# Reading a minibinder side chain by side chain

Our target is the nucleoid-associated protein Tmel_0542 from Thermosipho melanesiensis.

Target sequence: MKKLKSFGGKNLGGKSMNQLQKLQEEMQKKLQEVEEGFSNVEVDVSVGGGAIKIFATADRKVKDIEIDEDLLEDTETLNDLLIAGINELMEKIEKIREEEMAKITQNFLPF

Starting binder: SNLSPRARAVVRKARRLWAKLGEKVVEDLREEHPGEDLEEEVEEIRAQLRKNAAKLVAFLERLLS

Co-folded model of the target and the binder:
């Protein structure tokens, strides 16, 4: 067993310091596991009354876009709705990510 | 910081929870060593807590940015 260096020559806090380090490492590991799992978390948005639907995963990867055929003849409306849909999607993804990380930090401590 | 207000709230809450952990550790140490002068040991624990909290905050900021 590695001999602990002194806390002012007493070596009384070595166990407590080791506990803090282990708990931090475990929390970081859980957060990393949640981060890696975001590729499996599906997120979607719908704008223009359903005229555009965007499908993504919470790791910020867009998977599919559905566009109403009627929009293909109105490029200005198409652009506006795509911008709105992408902005809404980004906000929804970040909210989901923030909520999942908050759960880890909230529920991690045993006391 | 480029974090949203909600992301900043997550980071602040994580800092508060980690500080609470540190005070619990100090309390436990004092209970295990009643009547002893632990001023140096407590400060070393609090210094390590600050380092650990800074690492956790940096990690969260990277994930949430």
């Amino acid at each position: 067993m590695k001999k602990l260096k002194s806390f002012g020559g007493k070596n009384l806090g070595g166990k407590s310091m080791n506990q803090l380090q282990k708990l931090q490492e475990e929390m970081q590991k859980k957060l990393q596991e949640v981060e890696e799992g975001f590729s499996n978390v599906e997120v979607d948005v719908s704008v223009g009354g359903g005229a555009i639907k965007i499908f993504a995963t919470a790791d910020r990867k867009v998977k599919d876009i559905e566009i109403d055929e009627d929009l293909l003849e109105d490029t200005e409306t198409l652009n506006d709705l795509l911008i709105a849909g992408i902005n809404e999607l980004m906000e929804k993804i970040e909210k989901i990510r923030e909520e999942e990380m908050a759960k880890i930090t909230q529920n991690f401590l045993p006391f | 910081s480029n974090l949203s207000p909600r992301a900043r709230a997550v980071v602040r809450k994580a800092r508060r929870l980690w500080a609470k952990l540190g005070e619990k550790v100090v309390e436990d140490l004092r209970e295990e060593h009643p009547g002893e002068d632990l001023e140096e040991e407590v400060e070393e624990i609090r210094a390590q807590l600050r380092k650990n909290a800074a690492k956790l905050v940096a990690f969260l900021e990277r994930l949430l940015s």

Every structure and every verdict on binding here comes from prediction, not measurement.

## 1. E44->F and I45->F

We begin with two phenylalanines in the binder's second helix. The starting design has no reliable placement on the target, so we cannot say what E44 and I45 touch. Predicted binding stays just as poor, and the start remains our template, the best design so far.

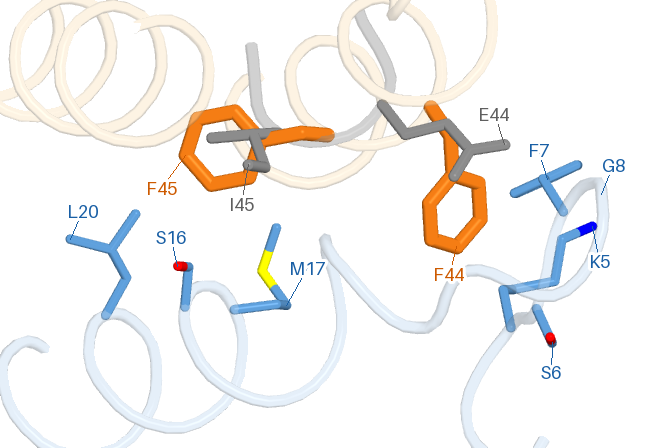
Binder I45->F and E44->F, with old side chains gray, new ones orange, and target residues including S16, M17 and L20 blue. Only one of the repeated predictions is pictured each time, with dashes for its possible hydrogen bonds; the text follows the consensus of the predictions, so the two can differ.

## 2. W18->F and E44->L

Next we shrink an aromatic in helix 1 and replace a charge in helix 2 with leucine. Expected affinity is no better. With the placement still uncertain, we keep neither substitution.

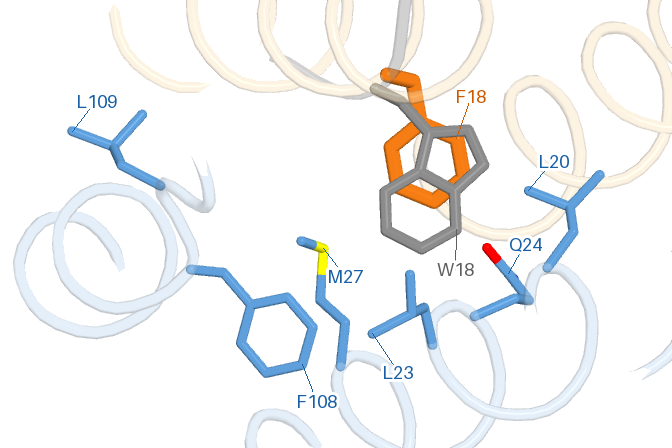
Binder W18->F with target L20, L23, Q24 and M27.

## 3. K13->Y and H33->F

Tyrosine enters helix 1 and phenylalanine the connecting loop, at positions whose partners are unknown. This leaves predicted binding equally weak, with no trustworthy contacts, and the template stands.

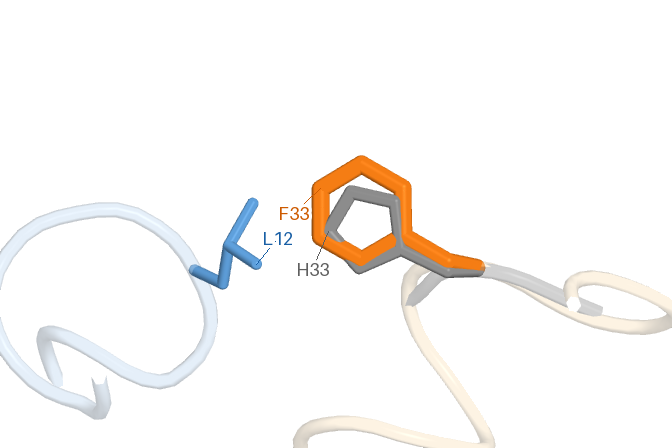
Binder H33->F with target L12, the old binder overlaid on the new pose.

## 4. L21->T and V25->Q

What if two hydrophobic residues in helix 1 turn polar? Binding is predicted to remain as poor as before. There is no dependable interface to interpret, and both are set aside.

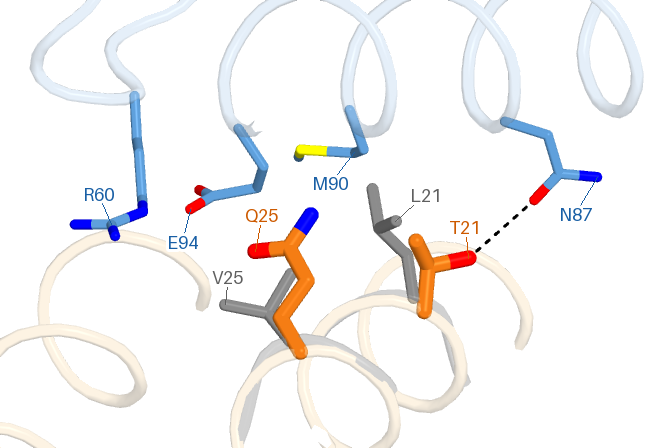
Binder L21->T and V25->Q with target R60, N87, M90 and E94, the old binder overlaid on the new pose.

## 5. R6->G and L21->I

Still without known contacts, we remove an arginine from helix 1 and swap a leucine for its isomer. The pair is predicted to improve binding greatly, and becomes the template.

Now there is a credible complex. Binder I21 rests against target L109, while G6 only grazes target E98. Isoleucine may fit that hydrophobic spot better, or losing arginine may relieve crowding; we cannot separate the two.

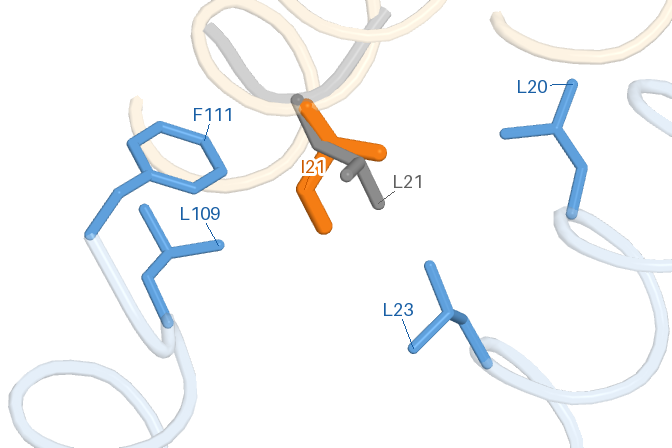
Binder L21->I with target L20, L23, L109 and F111.

## 6. K24->E and Q48->N

Binder K24, in helix 1, lies against target F111, and Q48, in helix 2, against target M17 and L20. Reversing one charge and shortening the amide is expected to reduce affinity sharply, so we discard both.

The placement becomes uncertain again. Perhaps glutamate cannot replace lysine against an aromatic ring, or asparagine lacks reach.

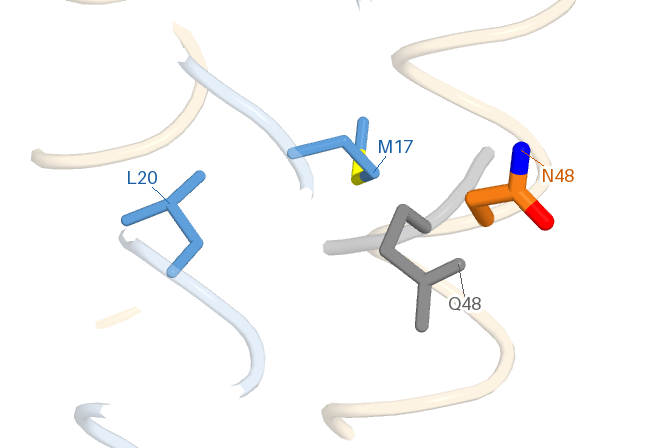
Binder Q48->N with target M17 and L20.

## 7. F59->R and L63->I

Near the end of helix 2, binder F59 touches target Q28, L31 and Q32. L63 meets target E35 and M101, with a backbone hydrogen bond to R97. These substitutions are predicted to improve binding by a wide margin, and both carry forward.

R59 still lies against target L31 and Q32, and adds hydrogen bonds to Q28 and a salt bridge with E35. I63 keeps leucine's partners. Arginine's greasy stem and charged tip plausibly suit this mixed surface, though isoleucine may contribute too.

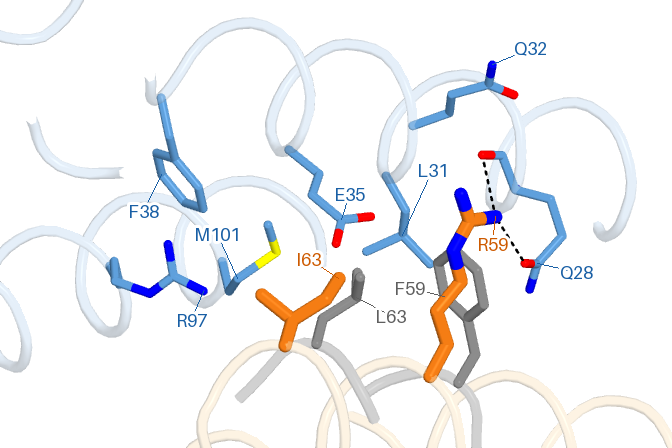
Binder F59->R and L63->I with target Q28, L31, Q32, E35, R97 and M101.

## 8. Q48->L and K55->N

In helix 2, Q48 contacts target M17 and L20, and K55 contacts target Q28. Expected affinity hardly moves when we replace them, so the template stays.

L48 keeps both partners, while N55 only brushes target Q24 and Q28. Position 48 apparently does not need an amide.

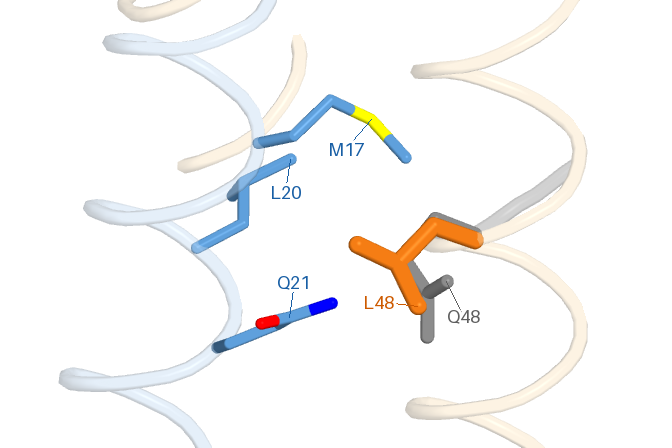
Binder Q48->L with target M17, L20 and Q21.

## 9. A7->N and K24->Y

Back in helix 1, little A7 sits against target E98 and hydrogen-bonds to it through the backbone, while K24 leans on target F111. Enlarging both is predicted to impair binding severely, and we keep neither.

No reliable placement survives. Asparagine may crowd a close approach, or position 24 may need lysine, which would also fit step 6.

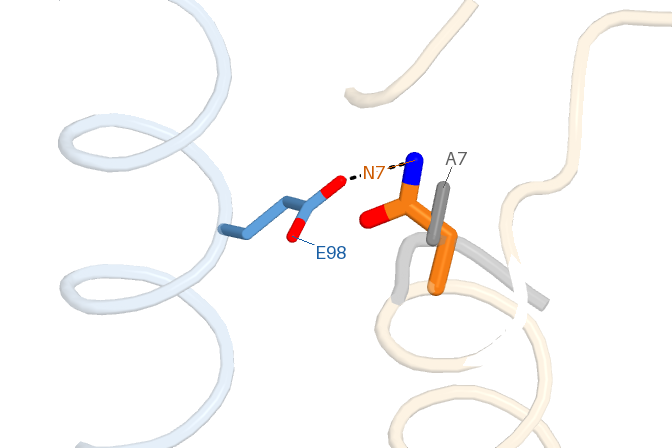
Binder A7->N with target E98.

## 10. H33->F and I45->V

The binder's loop residue H33 touches target L12 and hydrogen-bonds to its backbone; I45, in helix 2, covers target S16 and L20. This pair is expected to reduce affinity, and is dropped.

F33 still touches L12 but has no hydrogen-bonding side chain, and V45 scarcely reaches target M17 and L20. Either loss could be responsible.

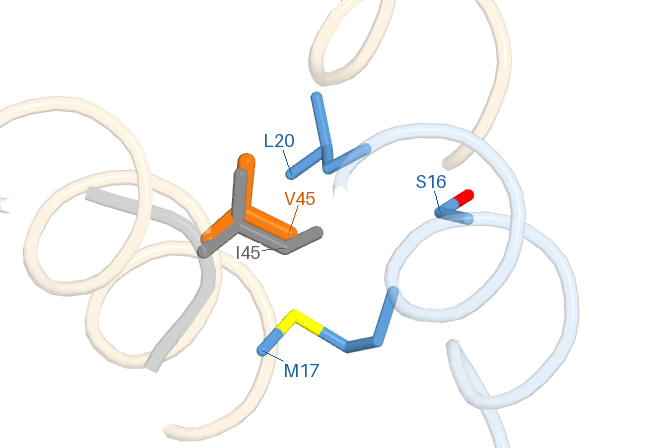
Binder I45->V with target S16, M17 and L20.

## 11. I21->V and I63->Y

Here one isoleucine shrinks and another grows. Binder I21 contacts target L109, and I63 contacts target E35, R97 and M101. We get a large predicted impairment of binding, so both isoleucines stay.

V21 meets target F111 instead, and Y63 adds target L31. Elsewhere, binder V10 loses target M101, and binder L17 loses target F108. The size changes may shift how helix 1 sits.

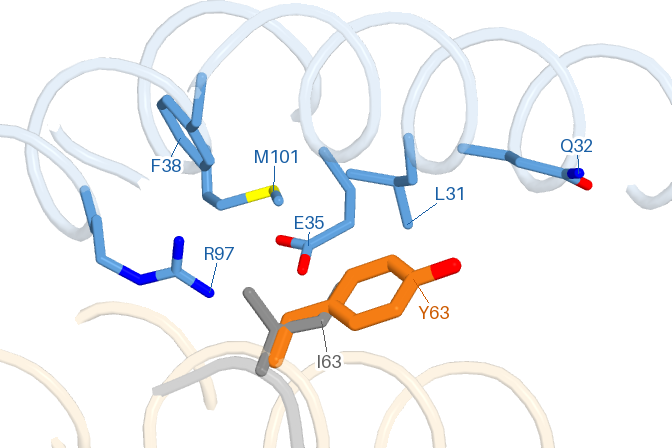
Binder I63->Y with target L31, E35, R97 and M101.

## 12. R59->L and R62->K

Both of these helix 2 arginines form salt bridges with target E35, and R59 also hydrogen-bonds to target Q28. Replacing them is predicted to impair binding, leaving the template unchanged.

L59 merely rests on target Q28 and L31, and K62 finds no lasting partner despite keeping the charge. Losing those polar links is the likely cost, although we cannot apportion it.

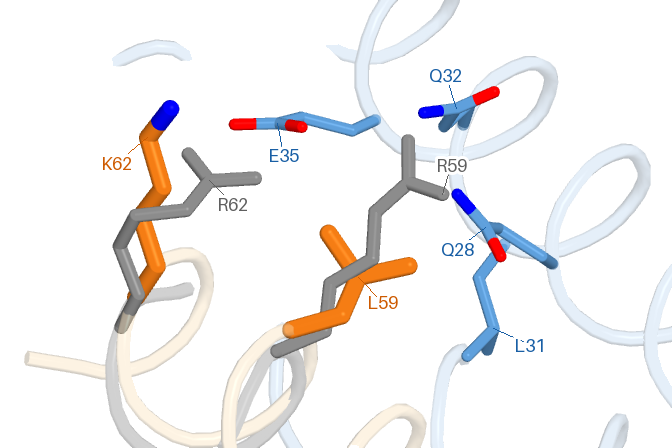
Binder R59->L and R62->K with target Q28, L31, Q32 and E35.

## 13. W18->Y and I45->N

W18 in helix 1 lies on target L23 and Q24, and I45 in helix 2 on target S16 and L20. The substitutions are expected to reduce affinity greatly, and neither is retained.

Y18 hydrogen-bonds to target Q24 but gives up L23, while N45 turns to target M17. A new hydrogen bond probably cannot repay the lost hydrophobic cover.

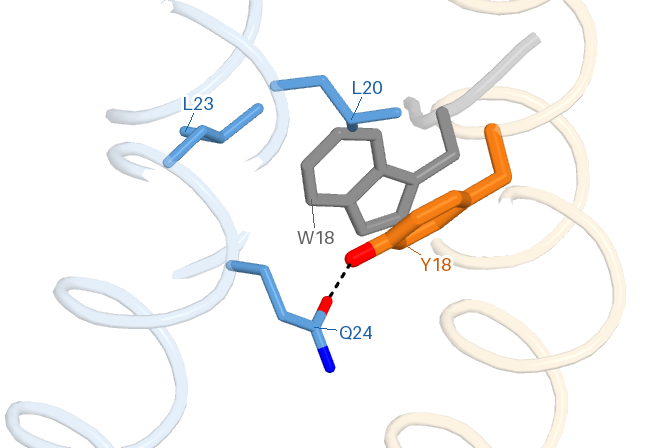
Binder W18->Y with target L20, L23 and Q24.

## 14. K13->Y and E32->F

Two charges in helix 1 become aromatics. K13 only skims target T105 and Q106, whereas E32 forms a salt bridge with target K15. The prediction is impaired binding, so the template holds.

Y13 settles against Q106, but F32 has no stable contact. Be careful about blaming the salt bridge, which also disappears in step 8 at little predicted cost. The contacts leave this result unexplained.

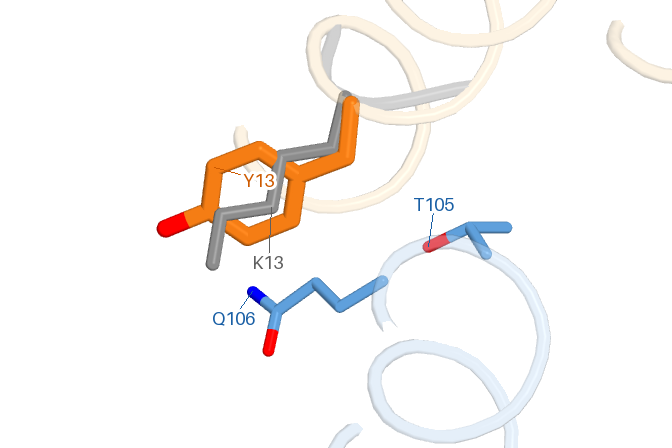
Binder K13->Y with target T105 and Q106.

## 15. L49->A and L56->T

We now trim two leucines in helix 2: L49, which touches target L20, and L56, which touches target M27 and L31. Together the changes are expected to enhance affinity, and they join the template.

A49 hardly reaches L20, and T56 keeps only M27. Yet binder W18 gains target M27, binder K20 gains target F111, and binder K55 gains target Q24. Less bulk at one or both sites may let other residues settle closer.

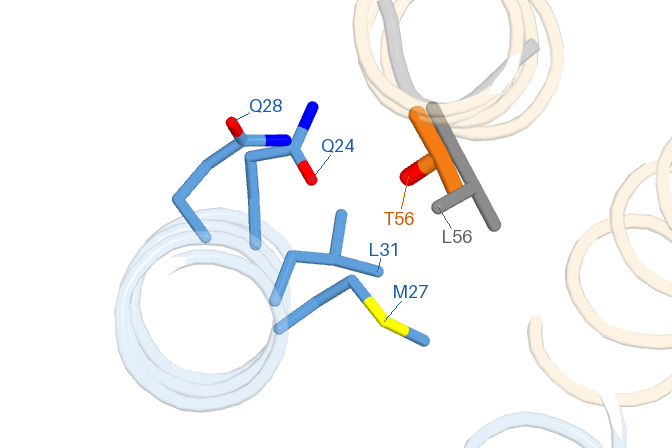
Binder L56->T with target Q24, M27, Q28 and L31.

## 16. L17->Q and K55->T

L17 in helix 1 nestles among target T105, F108 and L109, and K55 in helix 2 spans target Q24 and Q28. Predicted binding is essentially unchanged by the pair, and we keep the template.

Q17 holds on to L109 and hydrogen-bonds to the backbone of T105, perhaps offsetting lost packing. T55 makes only glancing contact.

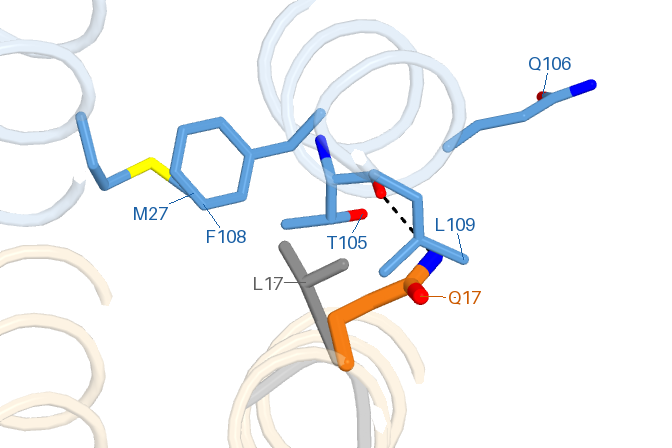
Binder L17->Q with target T105, F108 and L109.

## What this target wants

The best design overall comes from step 15 and carries R6->G, L21->I, L49->A, L56->T, F59->R and L63->I. It is predicted to bind far better than the start.

Final binder: SNLSPGARAVVRKARRLWAKIGEKVVEDLREEHPGEDLEEEVEEIRAQARKNAAKTVARLERILS

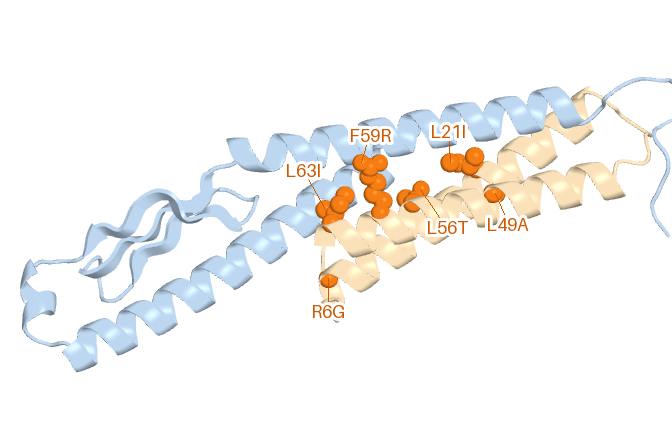
The whole final complex, with the target pale blue, the binder pale orange, and side chains that differ from the start as orange spheres.

The predictions favor well-fitted hydrophobic side chains: binder W18 on target L23 and M27, I21 on target F108 and L109, I45 on target L20, and I63 on target M101. They also favor the smaller pairing of A49 and T56 over two leucines.

Around that core they favor polar partners, with binder R59 hydrogen-bonding to target Q28 and R62 pairing with target E35. They prefer keeping A7 small beside target E98, and K24 against target F111. Binder positions 17 and 55 look more tolerant, and 48 accepts leucine.

Since substitutions come in pairs, our cautions are inferences. The predictions argue against shrinking binder I21 or I45, enlarging A7 or I63, replacing W18 or K24, and giving up both arginines at 59 and 62.